# Fitting a Minibinder to an Anti-Sigma Factor Antagonist

How can a small protein cover oily side chains without stranding the charged and polar groups beside them? That is the problem posed by this site, formed from helices and loops of an anti-sigma factor antagonist from a Bacteroidota bacterium. The binder is a helical miniprotein of 80 residues.

Target sequence: MISISRINKAYILSFPDTSRFDIVLSKELEEQINQFTENGSCRIVLNLKGIHFIDSKGFAMLVRVAKMAEEKKYSFEICNVSEEVKELINIMDFNDVLKVFSERLVAPY

Starting binder sequence: SEEEEVEEEIEEEVKEELEGFKEFKNTKLAQVKRQLKEEDGVDEEETEEIIKRARKIADKQMKLYAKWLRRFLKKEAEKQ

All structures and outcomes here are computed predictions, plausible but untested by experiment. Each trial is compared with the working design, meaning the best so far.

## Trial 1

Would p.Glu17Gln, p.Leu64Thr and p.Glu76Tyr hurt the binder's modelled grip?

Prediction: No, binding should hold roughly steady. The starting design has no reliable placement on the target. In the variant, Gln17 rests against target Phe53 and Asp55 and hydrogen-bonds to the Ser56 backbone, Thr64 meets target Ile91, and Tyr76 finds no lasting partner. These contacts bring no clear advantage, so the changes are dropped.

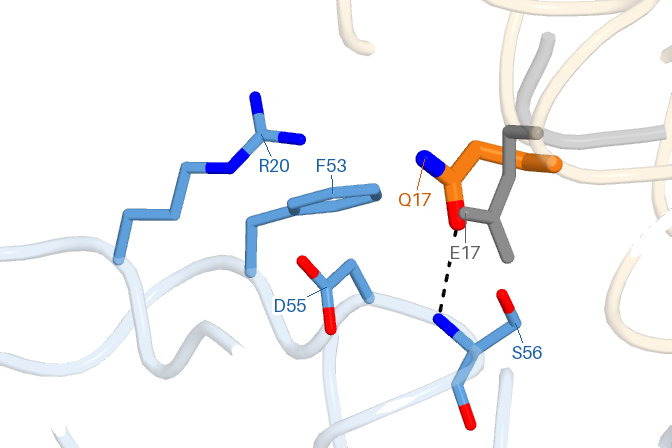
p.Glu17Gln, with the old side chain gray, the new one orange, and target Phe53, Asp55 and Ser56 blue. Only one of the repeated predictions is pictured each time, with dashes for its possible hydrogen bonds; a bond that most other predictions lack is treated as absent in the text.

## Trial 2

What is the verdict on p.Glu17Asn, p.Gly20Leu and p.Tyr65Gly: tighter, looser or the same predicted binding?

Prediction: About the same. The changes span both binder helices, but neither version settles convincingly on the target, leaving no contacts to compare. The starting design stays.

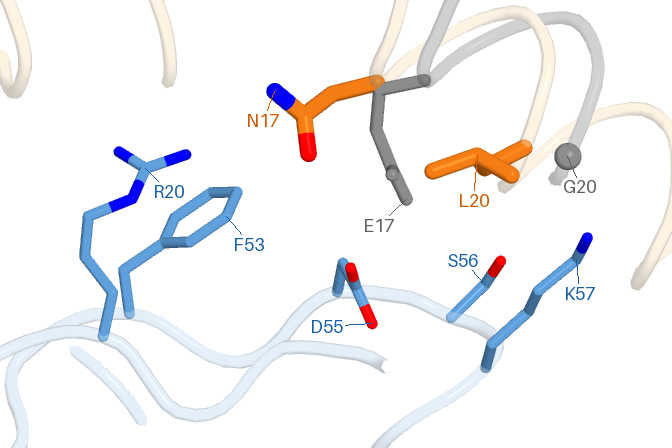
p.Glu17Asn and p.Gly20Leu, with target Phe53, Asp55, Ser56 and Lys57.

## Trial 3

Does p.Lys28Glu improve predicted binding, or is it a liability?

Prediction: It improves binding. With this charge reversed in its first helix, the binder takes up a definite position. Glu28 only grazes target Phe94, too little to explain the gain, though a better electrostatic match may contribute. The change enters the working design.

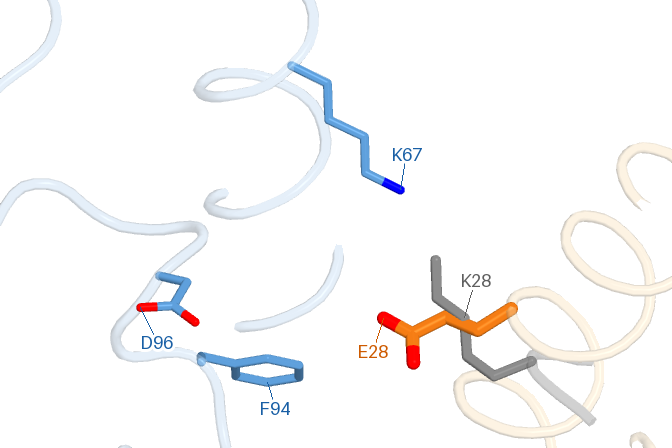
p.Lys28Glu, with target Lys67, Phe94 and Asp96.

## Trial 4

Is modelled binding impaired by p.Phe21Asn, p.Lys25Phe and p.Phe72Asn?

Prediction: Yes, severely. Beforehand, binder Phe21 lies against target Met92, Lys25 brushes target Met92 and Phe94, and Phe72 covers target His52 and Phe53. Afterward, no dependable placement remains. Trading two packing rings for small polar amides is a likely cause, but no change is isolated. None is kept.

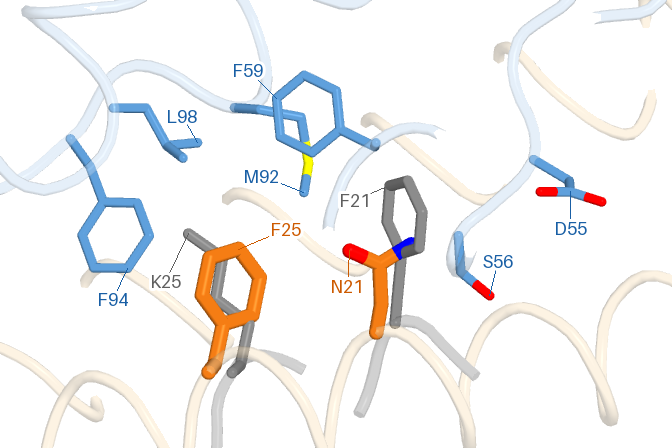
p.Phe21Asn and p.Lys25Phe, with target Phe59, Met92 and Phe94.

## Trial 5

Would p.Glu2Ser be expected to mature affinity?

Prediction: No, affinity stays about flat. Near the binder's amino terminus, neither glutamate nor serine steadily contacts the target, which probably explains the indifference. Glu2 stays.

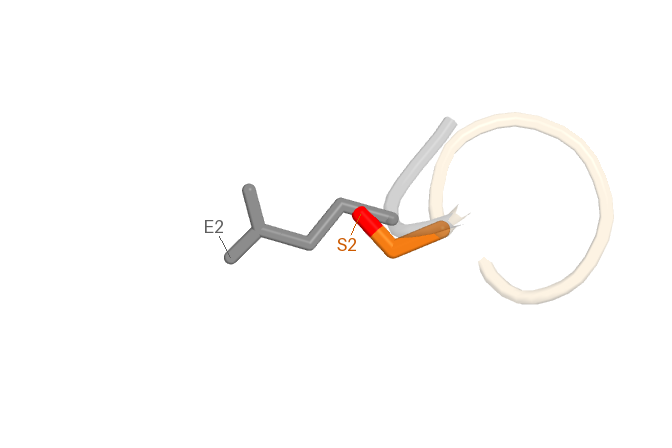
p.Glu2Ser, with no target residue close enough to draw.

## Trial 6

Would p.Glu17Asp hurt the binder's predicted grip?

Prediction: No, it should stay much the same. Both acids hydrogen-bond to target Ser56, and both sit near the like charge of target Asp55. The shorter aspartate exchanges packing against target Phe53 for Ser56, while binder Glu76 loses its salt bridge to target Arg20. The working design is unchanged.

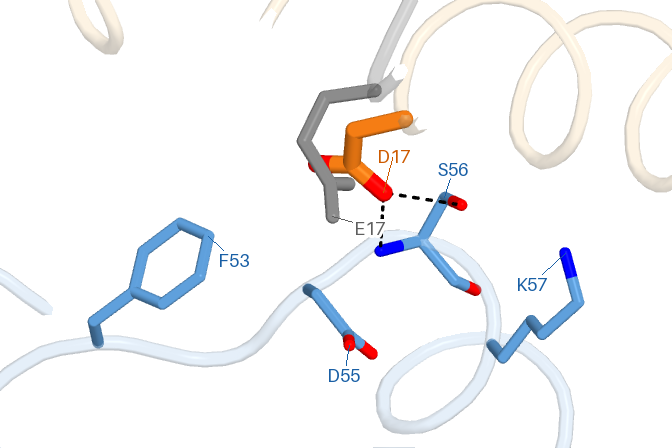
p.Glu17Asp, with target Phe53, Asp55 and Ser56.

## Trial 7

Is computed binding tighter, looser or the same with p.Glu17Gln and p.Leu64Asp?

Prediction: Tighter. Gln17 preserves the packing against target Phe53 and Asp55 and the hydrogen bonds to Ser56, but carries no charge. Asp64, like leucine, only skims target Ile91. Binder Trp68 loses contact with target Phe53 and Leu88, and Glu76 its bridge to target Arg20.

Relieving repulsion from Asp55 may outweigh those losses, though Gln17 brings no gain in the different setting of Trial 1. Both changes are kept.

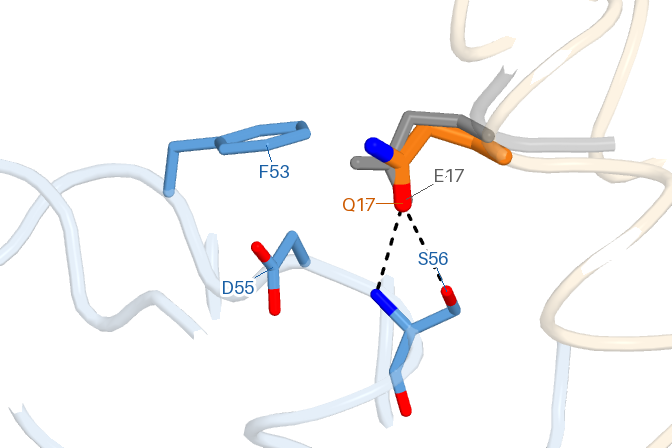
p.Glu17Gln, with target Phe53, Asp55 and Ser56.

## Trial 8

Does p.Gly20Ala improve modelled binding, or is it a liability?

Prediction: It's a liability. Either residue scarcely reaches target Ser56, but other contacts shift. Binder Gln17 leaves target Phe53, and Phe21 leaves target Ser56 and Phe59. A new backbone hydrogen bond from Gln17 to Ser56, and contacts from binder Gln61 and Asp64 to target Ile91, apparently fail to compensate. Alanine is dropped.

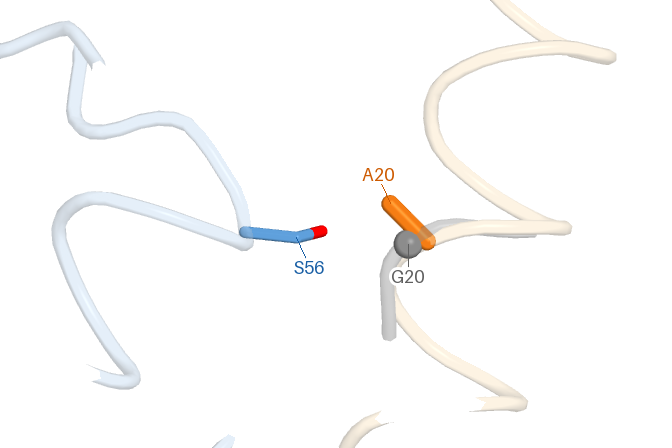
p.Gly20Ala, with target Ser56.

## Trial 9

Is predicted binding impaired by p.Lys25Arg, p.Gln61Glu and p.Leu69Phe?

Prediction: Yes, greatly. The original residues lean on target Phe94, Met92 and Phe53, respectively, whereas the variant cannot be placed reliably. A charge beside nonpolar Met92 or crowding at Phe53 could be responsible, but the effects cannot be separated. All are discarded.

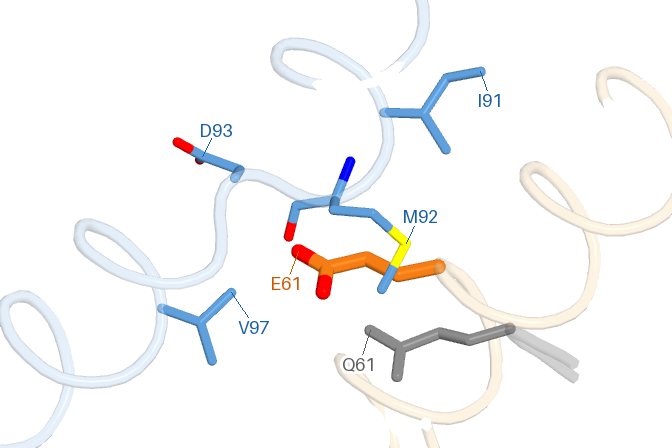
p.Gln61Glu, with target Ile91, Met92 and Asp93.

## Trial 10

Would p.Lys25Ile count as affinity-maturing in the model?

Prediction: No, affinity hardly moves. Isoleucine gives up lysine's contact with target Phe94, and binder Phe24 also loses that ring. Binder Ile57 and Gln61 pick it up, with Ile57 reaching target Asn95 too, so the exchanges may cancel. Lys25 stays.

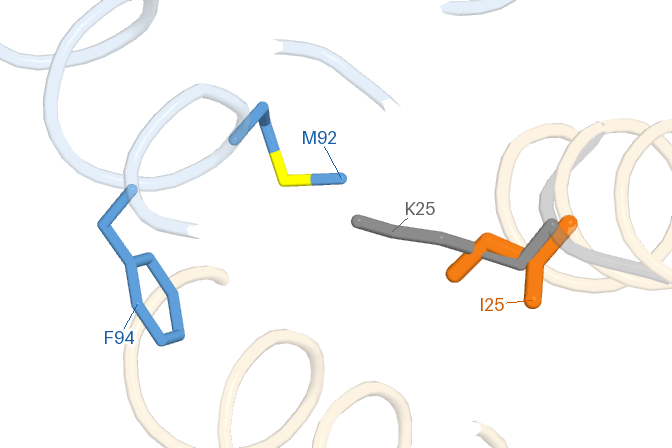
p.Lys25Ile, with target Met92 and Phe94.

## Trial 11

Would p.Glu13Ser, p.Phe21Arg and p.Phe72Glu hurt the computed grip?

Prediction: Yes, they would weaken binding. Binder position 13 loses its salt bridge to target Arg20, and position 72 its packing against target Phe53 and Glu84. The binder sits differently: whereas Phe21 meets target Ser56, Phe59 and Met92, Arg21 touches target Met1 and pairs with target Asp17. The original nonpolar patch seems poorly suited to these charged replacements. Nothing is kept.

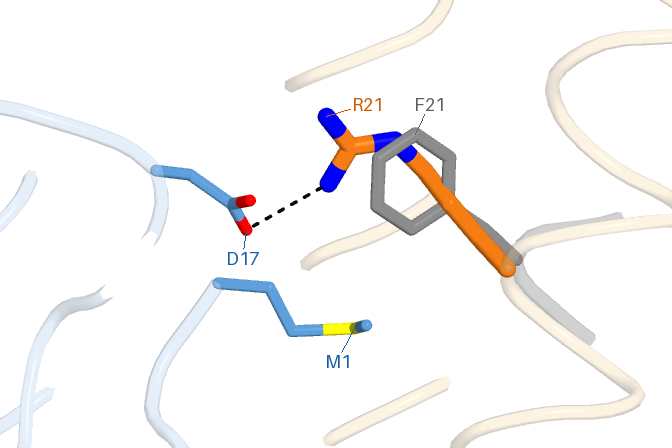
p.Phe21Arg, with target Met1 and Asp17 and the old binder laid onto the new pose.

## Trial 12

What is the verdict on p.Gln17Ala: tighter, looser or the same predicted binding?

Prediction: Looser. Alanine loses glutamine's packing against target Phe53 and Asp55 and its hydrogen bonds to Ser56, suggesting that this loop needs a longer, polar partner. Binder Glu28 also parts from target Lys67, and Phe72 from target Glu84, although Trp68 regains target Phe53 and Leu88. Gln17 stays.

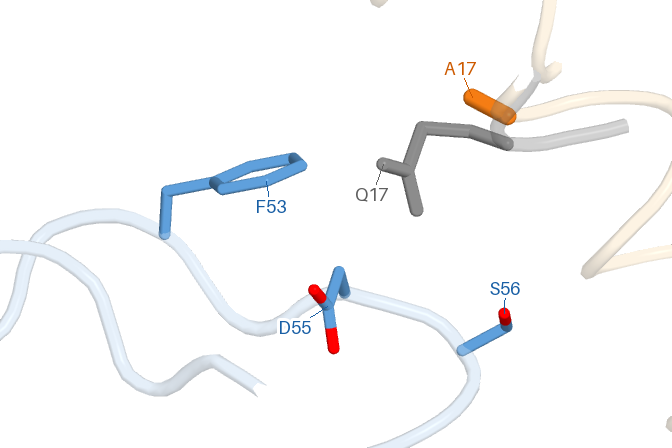
p.Gln17Ala, with target Phe53, Asp55 and Ser56.

## Trial 13

Is modelled binding impaired by p.Phe21Pro?

Prediction: Yes, drastically. The ring that nestles against target Ser56, Phe59 and Met92 is gone, and so is any reliable placement. Proline also lacks the backbone hydrogen used in helical bonding, so it may distort the binder's first helix. Phe21 stays.

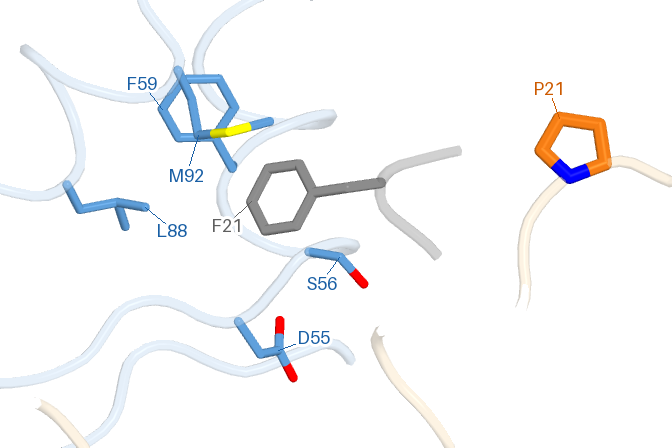
p.Phe21Pro laid onto the earlier design's pose, with target Ser56, Phe59 and Met92.

## Trial 14

Would p.Glu28Asp be expected to mature affinity?

Prediction: No, it erodes affinity. Glu28 forms a salt bridge with target Lys67. Aspartate, one methylene shorter, loses it and sits near negatively charged target Asp96, so reach seems to matter alongside charge. Binder Phe21 and Phe24 also slip off target Phe59, though Trp68 gains target Phe53 and Leu88. Glu28 stays.

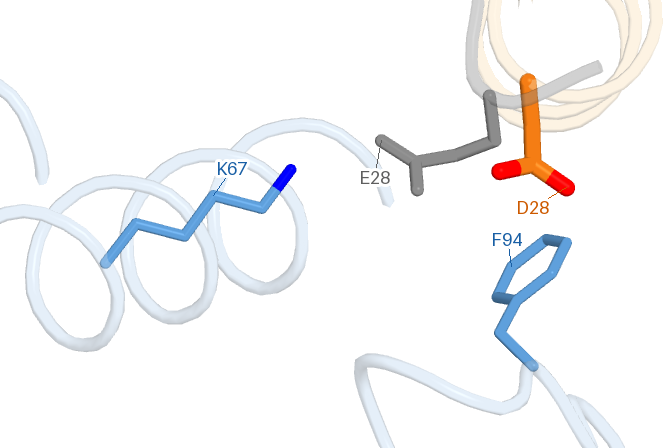
p.Glu28Asp, with target Lys67 and Phe94.

## Trial 15

Does p.Phe72Val improve predicted binding, or is it a liability?

Prediction: It improves binding. Valine retains the contacts with target Phe53 and Glu84 using less bulk, perhaps letting the second helix seat better. Binder Gln17 and Tyr65 gain hydrogen bonds to target Ser56, and Asp64 settles against target Ile91. In exchange, binder Phe21 loses target Ser56 and Phe59, and Trp68 its hydrogen bond to target Glu87. Val72 is kept.

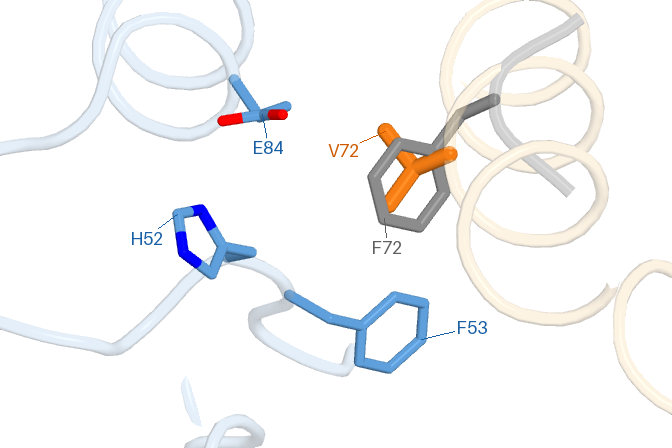
p.Phe72Val, with target His52, Phe53 and Glu84.

## Trial 16

Would p.Glu13Tyr, p.Ala54Glu and p.Leu69Gln hurt the modelled grip?

Prediction: No, they would improve it. Position 13 trades a salt bridge with target Arg20 for aromatic packing against target Phe53. Gln69 meets that ring as leucine does, and binder position 54 still has no steady partner. Binder Tyr65 gains hydrogen bonds to the target backbone at Ile54 and Asp55. Fuller coverage of this loop may explain the joint gain, and all three changes are kept.

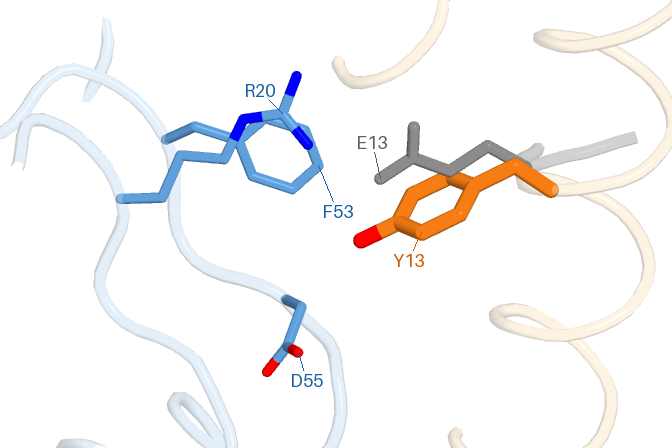
p.Glu13Tyr, with target Arg20, Phe53 and Asp55.

## Trial 17

Is computed binding tighter, looser or the same with p.Glu28His, p.Val72Phe and p.Lys75Ala?

Prediction: Far looser. His28 and Ala75 forfeit salt bridges to target Lys67 and Glu84, respectively. Phe72 keeps target Phe53 but meets His52 instead of Glu84. The lost charge pairs plausibly contribute, as may undoing Trial 15, but their shares are unknown. The working design stands.

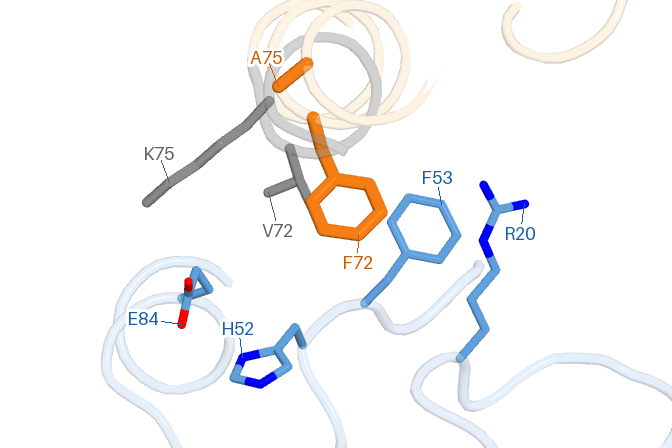
p.Val72Phe and p.Lys75Ala, with target His52, Phe53 and Glu84.

## Trial 18

Do p.Gly20Asp and p.Ala58Val improve predicted binding, or are they a liability?

Prediction: They improve binding. Like glycine, Asp20 brushes target Ser56, and it also grazes target Lys57, whose opposite charge may attract it. Binder position 58 has no steady target contact either way. Binder Phe21 recovers target Phe59, and Gln17 a backbone hydrogen bond to target Ser56. Neither change can be credited alone, and both are kept.

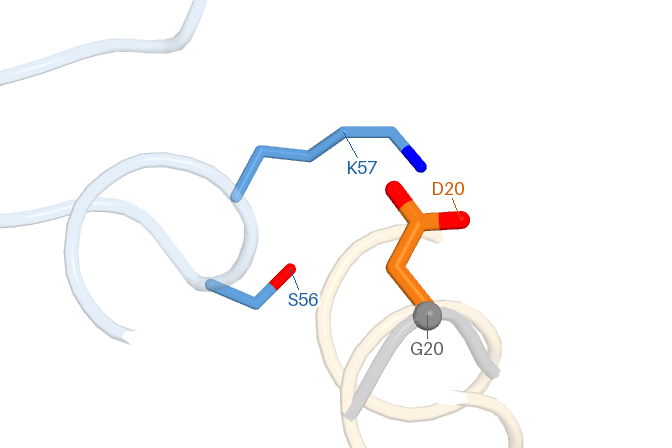
p.Gly20Asp, with target Ser56 and Lys57.

## The resulting design

The Trial 18 variant is the best overall, with a confidently modelled interface and far better predicted binding than the start. It carries p.Glu13Tyr, p.Glu17Gln, p.Gly20Asp, p.Lys28Glu, p.Ala54Glu, p.Ala58Val, p.Leu64Asp, p.Leu69Gln and p.Phe72Val.

Final binder sequence: SEEEEVEEEIEEYVKEQLEDFKEFKNTELAQVKRQLKEEDGVDEEETEEIIKRERKIVDKQMKDYAKWQRRVLKKEAEKQ

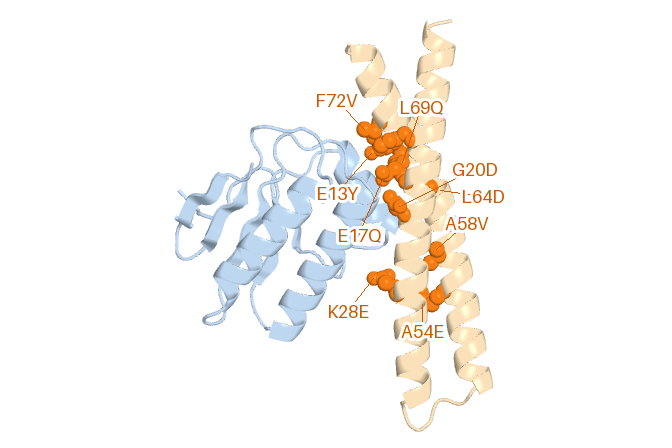
The final complex, with the target pale blue, the binder pale orange and side chains that differ from the start as orange spheres.

## What this target wants

The predictions favor an aromatic-rich center. Binder Phe21 and Phe24 cover target Phe59, Ala60, Val63 and Met92, while binder Tyr65 and Trp68 together cover target Leu88, Ile91 and Met92. Target Phe53 is surrounded by binder Tyr13, Trp68, Gln69, Val72 and Leu73, with compact valine preferred over phenylalanine at 72.

Along the target's Ile54 to Ser56 stretch, they favor neutral hydrogen-bonding side chains, supplied by binder Gln17 and Tyr65. Around the edge, they favor long side chains of complementary charge: binder Glu28, Arg71, Lys75 and Glu76 pair with target Lys67, Glu87, Glu84 and Arg20, respectively.

Single changes argue against alanine at binder positions 17 and 20, proline at 21, and lysine or aspartate at 28. Grouped changes caution, less specifically, against making positions 21 and 72 polar or giving up the salt bridges at 28 and 75.